Fitting a minibinder to a DUF4359 domain

Oily side chains offer few directional bonds, so a partner must recognize them largely by shape. That is the problem at this site on a DUF4359 domain-containing protein from Bacillales, where a hydrophobic helix, aromatic loops and strands bearing a few charges face an 84-residue helical binder. All structures and binding outcomes here are computer predictions, not measurements.

Target: MKKSGWILLIVLFGLMAITNPNKNDYISWVKEKAVEKSQDSLEKGLISVFGNPIFDSTTTSTNYVFFSRYSTELDSKHKVKAIGVFKNFIPISFTD

Starting binder: DEETVVTVTKIFKALVKVVELVAEEGDDIVEVAAFFVTFFVTQIGKVIVDDSDDPEVKEKVKEVVAETKEEVAEIVRKAREKKQ

This is the structural model for those sequences.
Amino acid sequence: MKKSGWILLIVLFGLMAITNPNKNDYISWVKEKAVEKSQDSLEKGLISVFGNPIFDSTTTSTNYVFFSRYSTELDSKHKVKAIGVFKNFIPISFTD
Amino acid sequence: DEETVVTVTKIFKALVKVVELVAEEGDDIVEVAAFFVTFFVTQIGKVIVDDSDDPEVKEKVKEVVAETKEEVAEIVRKAREKKQ
């Protein structure tokens, strides 16, 4: 009985599940992106200090076990959507 | 949108590599690996396409999904030929 292929599949599934980001990981990522887009040191500081509770209260997450979907809506002009997978985020949209 | 396509491509290439490794082991389960990788690629691609507001991103992601499925199918075909 060859076990190598089954081991590779089990490792893949386990790794994807373990590396699937959570809501807190996403909030850190979206906050970092907001700071990167800011041109103003004061604004960067405000986002860094107050960003977590604002993003936490405005973010919906969906867990697909091996990857996850995140949607943040601050208002009709500031929406963010992303996929979490392999401890990484694929940005889908940054609507202004 | 370029970040979307680049990141998607990198992730899908990693998944294809798993199928390649299963095929290289000469394992009977290469078709199972291909099924699950194709499933992951299709589901991730669908969420991105459904959630995106950019037609260019939608089109490029659909292309990457299709290319990835073809790569997986080719790996399976080659594995079957080697076993015959």

Each trial alters the parent, the best binder so far. Swaps are always in the binder, and the residues they contact belong to the target.

Trial 1 makes T4W, G26D, I48F and D53N. Thr4 hydrogen-bonds to the target's Pro91 backbone, Ile48 rests against Ile83, Ile90 and Ile92, and loop residues Gly26 and Asp53 graze Lys2 and Ser93. Would binding be better or worse?

Prediction: Worse, apparently. No reliable complex emerges. The two new rings may crowd the target's strands.

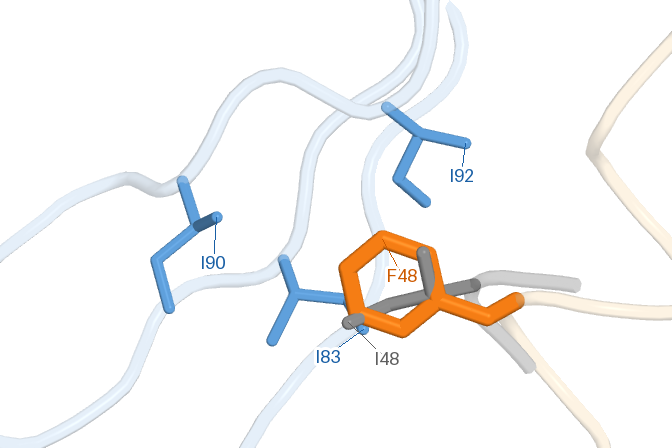
I48F beside target Ile83, Ile90 and Ile92, with old side chains gray, new ones orange and the target blue. In every panel, a dashed line is a polar contact in that particular model; the discussion ignores those that don't recur across predictions.

Trial 2 makes E3D, F36L, Q43E and D51A. Glu3 and Asp51 form salt bridges with the target's Lys33 and Arg69, while Phe36 meets Phe13 and Gln43 meets Phe67. Does this reduce affinity?

Prediction: Yes, it reduces it, and the binder's placement becomes uncertain. Alanine cannot pair with Arg69, one of several possible costs.

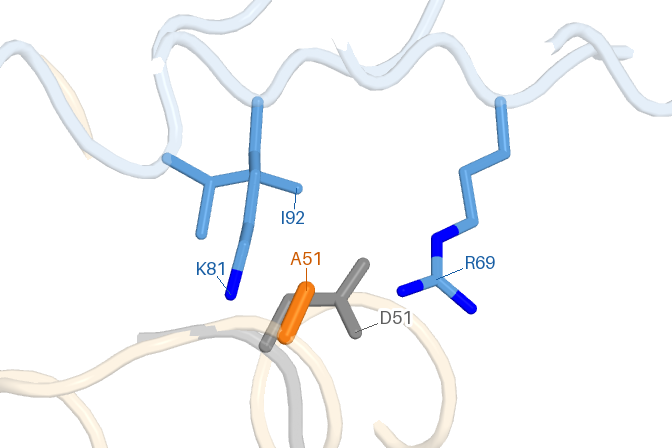
D51A with target Arg69, Lys81 and Ile92.

Trial 3 makes T7V, I11R and L15I in the first helix. Thr7 touches the target's Ile90, Ile11 touches Val85, Phe86 and Ile90, and Leu15 touches Leu12 and Phe86. Does this undermine what the parent does well?

Prediction: Yes, it undermines it, leaving no dependable pose. Arginine's charge among oily groups is a likely culprit.

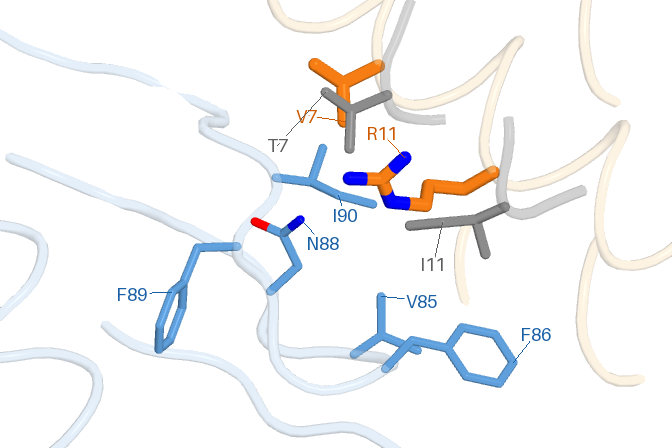
I11R and T7V near target Val85, Phe86 and Ile90.

Trial 4 makes L21F and S52G, where the old residues only brush the target's Leu8 and Ile92. Is the variant at least as good as the parent?

Prediction: Yes, it matches it. Phe21 settles against Leu8, but Glu3 loses its salt bridge to the target's Lys33, so gains and losses may cancel. The parent stays.

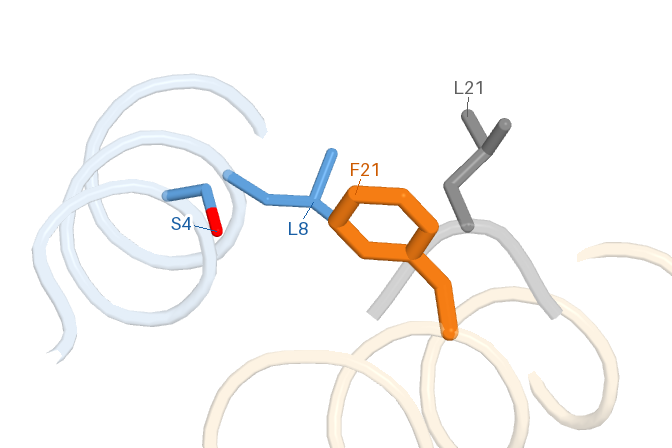
L21F with target Ser4 and Leu8.

Trial 5 makes L15N, I29W and I44E. Leu15 meets the target's Leu12 and Phe86, Ile29 lies along Gly5, Trp6 and Leu9, and Ile44 meets Phe67. Will it bind better or worse?

Prediction: Worse, apparently, with no clear docking. Asparagine and glutamate would be costly to bury, and tryptophan may be too large.

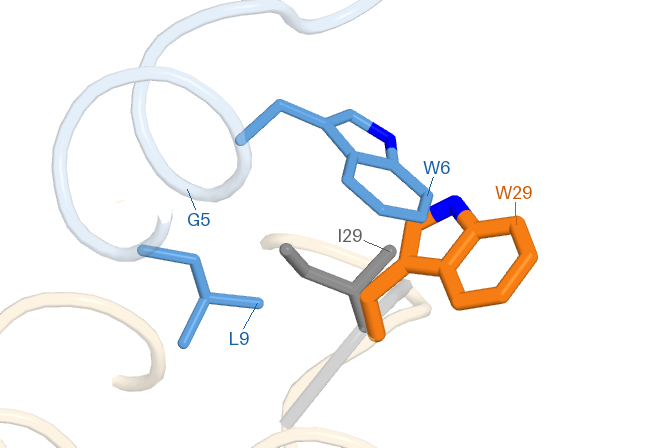
I29W laid onto the parent's pose, by target Gly5, Trp6 and Leu9.

Trial 6 makes V22L alone. Val22 sits against the target's Gly5 and Leu8. Does the swap lower affinity?

Prediction: No, it leaves it about as is. Leu22 keeps Leu8 but loses Gly5, and the extra carbon seems to buy little. It is not adopted.

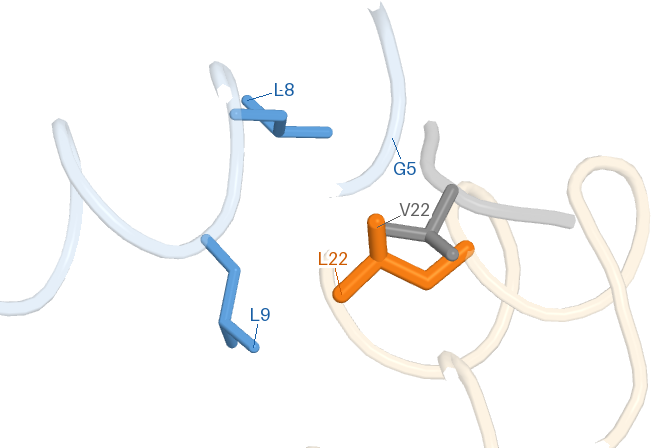
V22L with target Gly5, Leu8 and Leu9.

Trial 7 makes I11V, I29V and V47I. Ile11 contacts the target's Val85, Phe86 and Ile90, Ile29 contacts Gly5, Trp6 and Leu9, and Val47 contacts Arg69 and Ile83. Does this erode the parent's strengths?

Prediction: No, it builds on them. Both valines keep their partners, while Ile47 adds Tyr64 and Phe67. That reach may explain the gain, though no swap is tested alone. This becomes the parent.

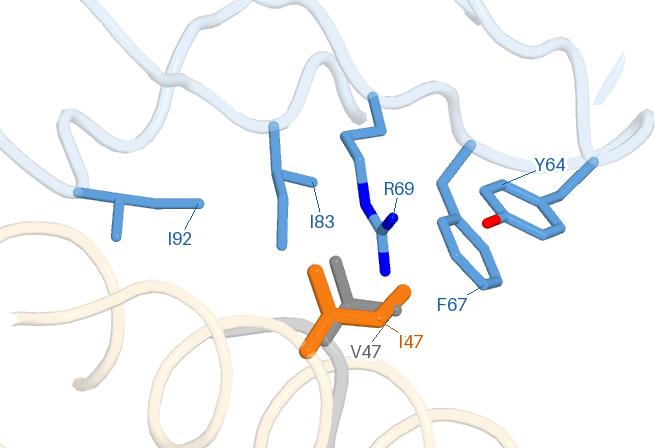
V47I among target Tyr64, Phe67, Arg69 and Ile83.

Trial 8 makes L15A and V18Y. Leu15 now touches the target's Met16 and Phe86, and Val18 touches Leu12. With the parent as the bar, does this clear it?

Prediction: No, it falls far short and finds no trustworthy pose. Alanine may leave a hollow, and tyrosine may crowd the target's helix.

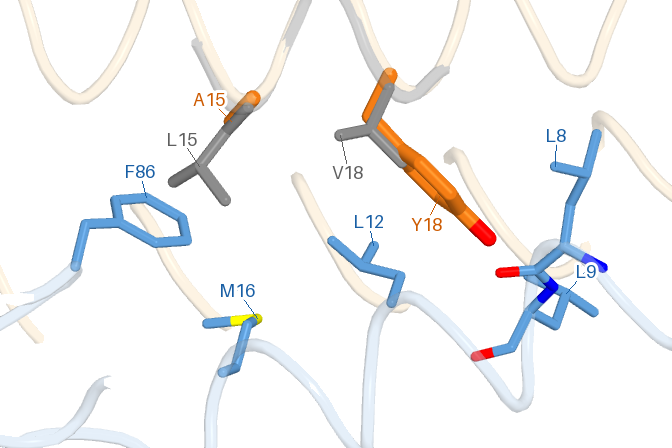
V18Y and L15A near target Leu12, Met16 and Phe86.

Trial 9 makes T4F, V18W, V29M and F40W. Thr4 meets the target's Pro91, Val18 meets Leu12, Val29 meets Gly5, Trp6 and Leu9, and Phe40 meets Phe13, Met16 and Phe66. Is binding better or worse?

Prediction: Much worse, with no settled complex. Every swap adds bulk, perhaps more than the interface can hold.

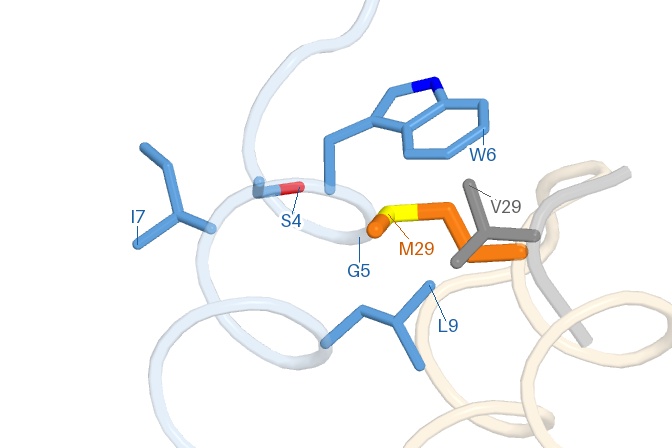
V29M laid onto the parent's pose, by target Gly5, Trp6 and Leu9.

Trial 10 makes T4M, L21F and V29Y. Thr4 bonds to the target's Pro91 backbone, Leu21 skims Leu8, and Val29 adjoins Gly5, Trp6 and Leu9. Does affinity drop?

Prediction: Yes, sharply, and the pose is unresolved. Since L21F was tolerated earlier, suspicion falls on bulk at positions 4 and 29.

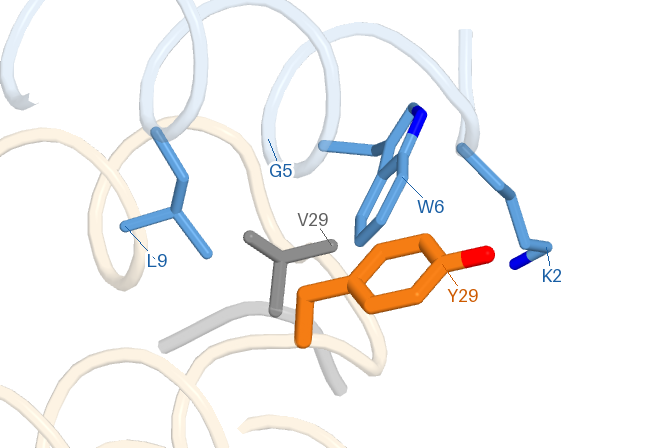
V29Y with target Gly5, Trp6 and Leu9.

Trial 11 makes D27N and D51S. Asp27 has no lasting contact, while Asp51 pairs with the target's Arg69 and touches Lys81 and Ile92. Does this undercut the parent?

Prediction: Yes, severely, and no convincing complex forms. Losing the charge that faces Arg69 is the likelier cause.

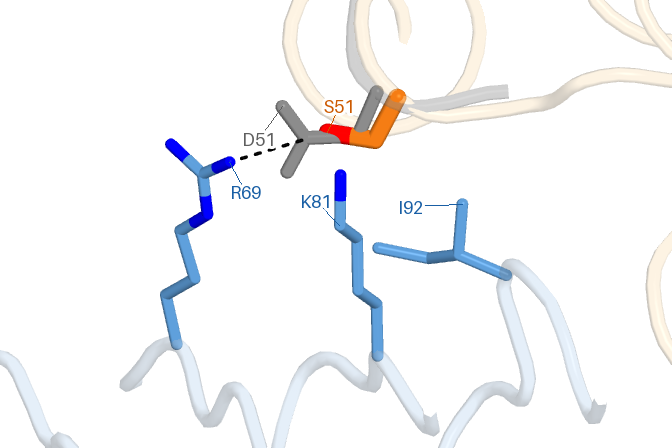
D51S with target Arg69, Lys81 and Ile92.

Trial 12 makes T7M and D50E. Thr7 touches the target's Ile90 and Pro91, and Asp50 holds no steady contact. Does the variant at least equal the parent?

Prediction: Yes, and surpasses it. Met7 stretches across Asn88, Phe89 and Ile90, and Glu50 forms another salt bridge to Arg69. Extra length plausibly helps at either position. Both carry forward.

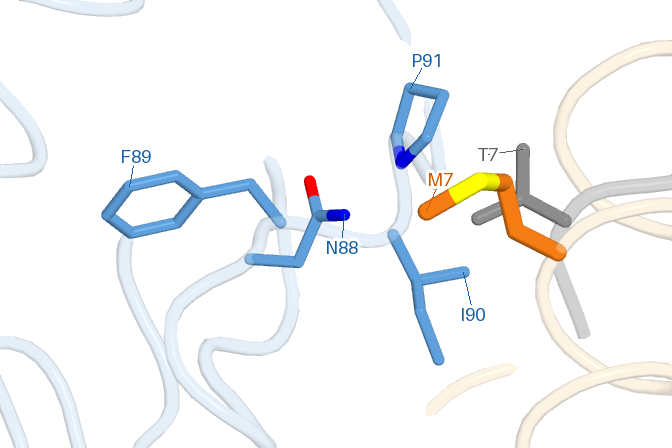
T7M along target Asn88, Phe89, Ile90 and Pro91.

Trial 13 makes I44M alone. Ile44, in the second helix, touches the target's Phe67. Would the binder do better or worse?

Prediction: Better. Met44 keeps Phe67 and adds Ile83, while the binder's Phe36 gains Met16 and Phe66. A flexible, unbranched chain probably fits this space more closely. This is the new parent.

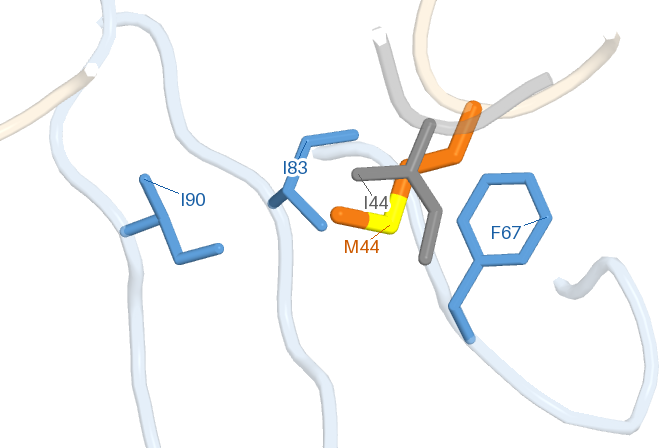
I44M with target Phe67, Ile83 and Ile90.

Trial 14 makes E3K, L15F, V29I and F40M. Glu3 touches the target's Pro91, Leu15 touches Leu12 and Met16, Val29 touches Gly5, Trp6 and Leu9, and Phe40 touches Met16, Phe66 and Phe67. Does this weaken binding?

Prediction: Yes, it weakens it. Lys3 loses Pro91, Phe15 trades Leu12 for Phe86, and Ile29 and Met40 keep their partners. The contacts do not single out a cause.

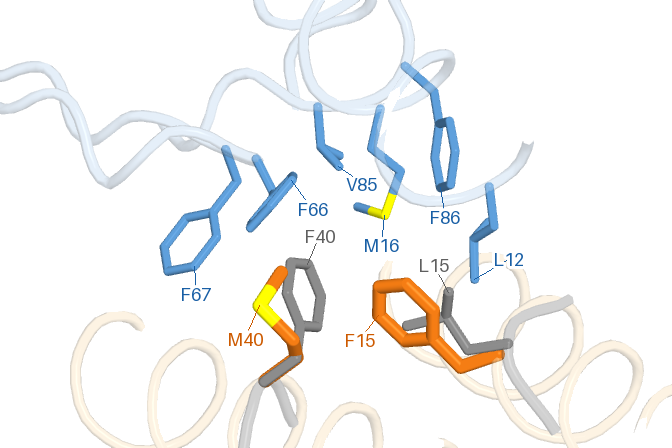
F40M and L15F near target Met16, Phe66, Phe67 and Phe86.

Trial 15 makes V8I, V22A, A33V and D51V. Val8 meets the target's Ile90, Val22 meets Gly5 and Leu8, Ala33 meets Leu9, and Asp51 pairs with Arg69. Does this compromise the parent's hold?

Prediction: Yes, badly, leaving no credible pose. As with alanine and serine at position 51, a salt bridge is forfeited, which suggests Glu50 cannot stand in for it.

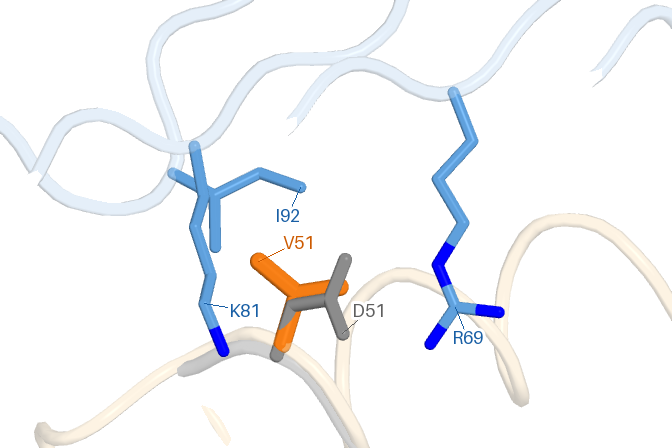
D51V laid onto the parent's pose, by target Arg69, Lys81 and Ile92.

Trial 16 makes D1S, V22L, E59R and V65T. Only Val22 steadily contacts the target, at Gly5 and Leu8. Does this variant meet the parent's standard?

Prediction: Yes, and exceeds it. Leu22 has the same partners and the others still have none, so contacts leave the gain unexplained, especially as V22L alone was neutral earlier. All four carry forward.

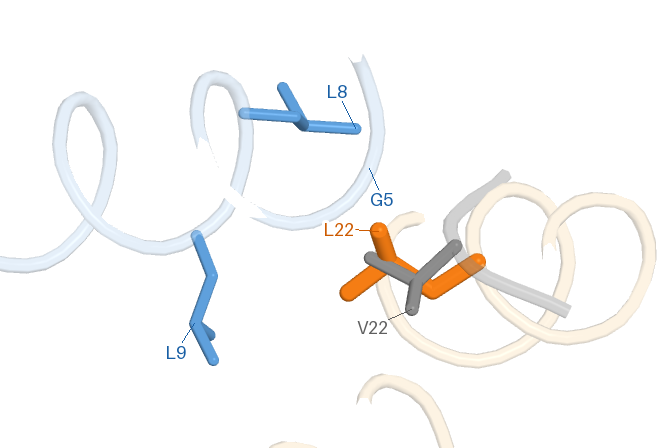
V22L beside target Gly5, Leu8 and Leu9.

Trial 17 makes V18R and A33I. Val18 rests on the target's Leu12, and Ala33 just reaches Leu9. Will binding get better or worse?

Prediction: Worse, apparently. Ile33 engages Leu9 and Arg18 retains Leu12, but the binder's Leu15 loses Leu12. A charge beside this oily helix may outweigh the added packing.

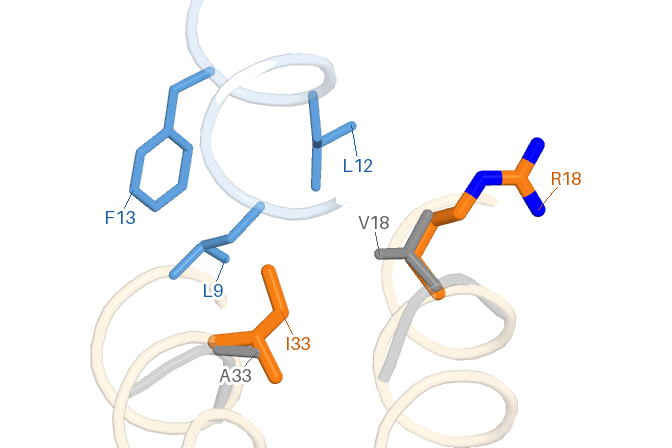
A33I and V18R with target Leu9, Leu12 and Phe13.

Trial 18 makes V8F, F40V and Q43M. Val8 touches the target's Ile90, Phe40 touches Met16, Phe66 and Phe67, and Gln43 grazes Phe67. Does this cost affinity?

Prediction: Yes, it does. Met43 finds Tyr64, but Phe8 hardly meets Ile90 and Val40 keeps only Phe67. The lost hydrophobic coverage probably matters more.

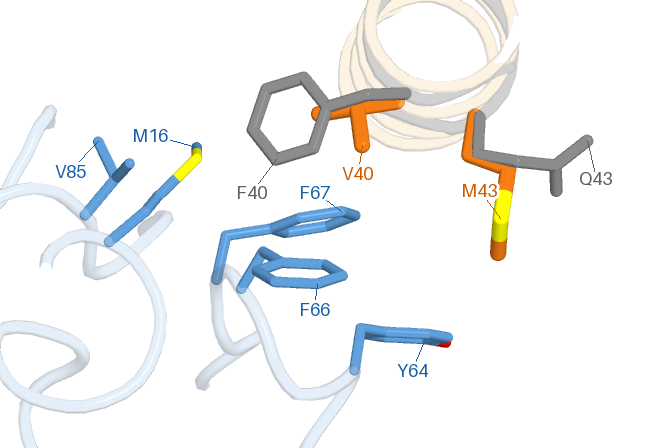
F40V and Q43M near target Met16, Tyr64, Phe66 and Phe67.

The best design comes from trial 16 and is predicted to bind far better than the start, with a confidently modelled interface.

Final binder: SEETVVMVTKVFKALVKVVELLAEEGDDVVEVAAFFVTFFVTQMGKIIVEDSDDPEVKRKVKEVTAETKEEVAEIVRKAREKKQ

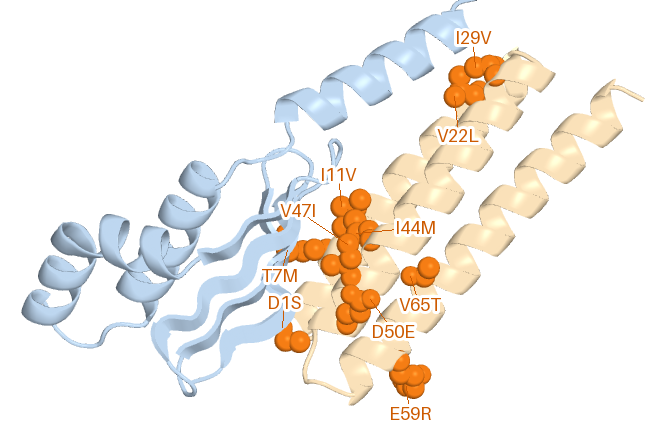
The final complex, with the target pale blue, the binder pale orange and side chains changed from the start as orange spheres.

What does this target want? Along its helix, from Gly5 to Met16, the predictions favor modest aliphatic side chains at binder positions 15, 18, 22 and 29. Against its Met16 and aromatic loop, they favor phenylalanine at 36 and 40, methionine at 44 and isoleucine at 47. Near its Ile83 to Ile92 stretch, they favor Thr4 for a backbone hydrogen bond and nonpolar Met7, Val8, Val11 and Ile48. Its Arg69 is best met by acids, Asp51 together with Glu50.

The predictions disfavor removing Asp51, putting polar or charged groups at binder positions 11, 15, 18 or 44, and placing large rings at 4, 18 or 29. These warnings are inferences from combined swaps, and only I44M shows a predicted gain on its own.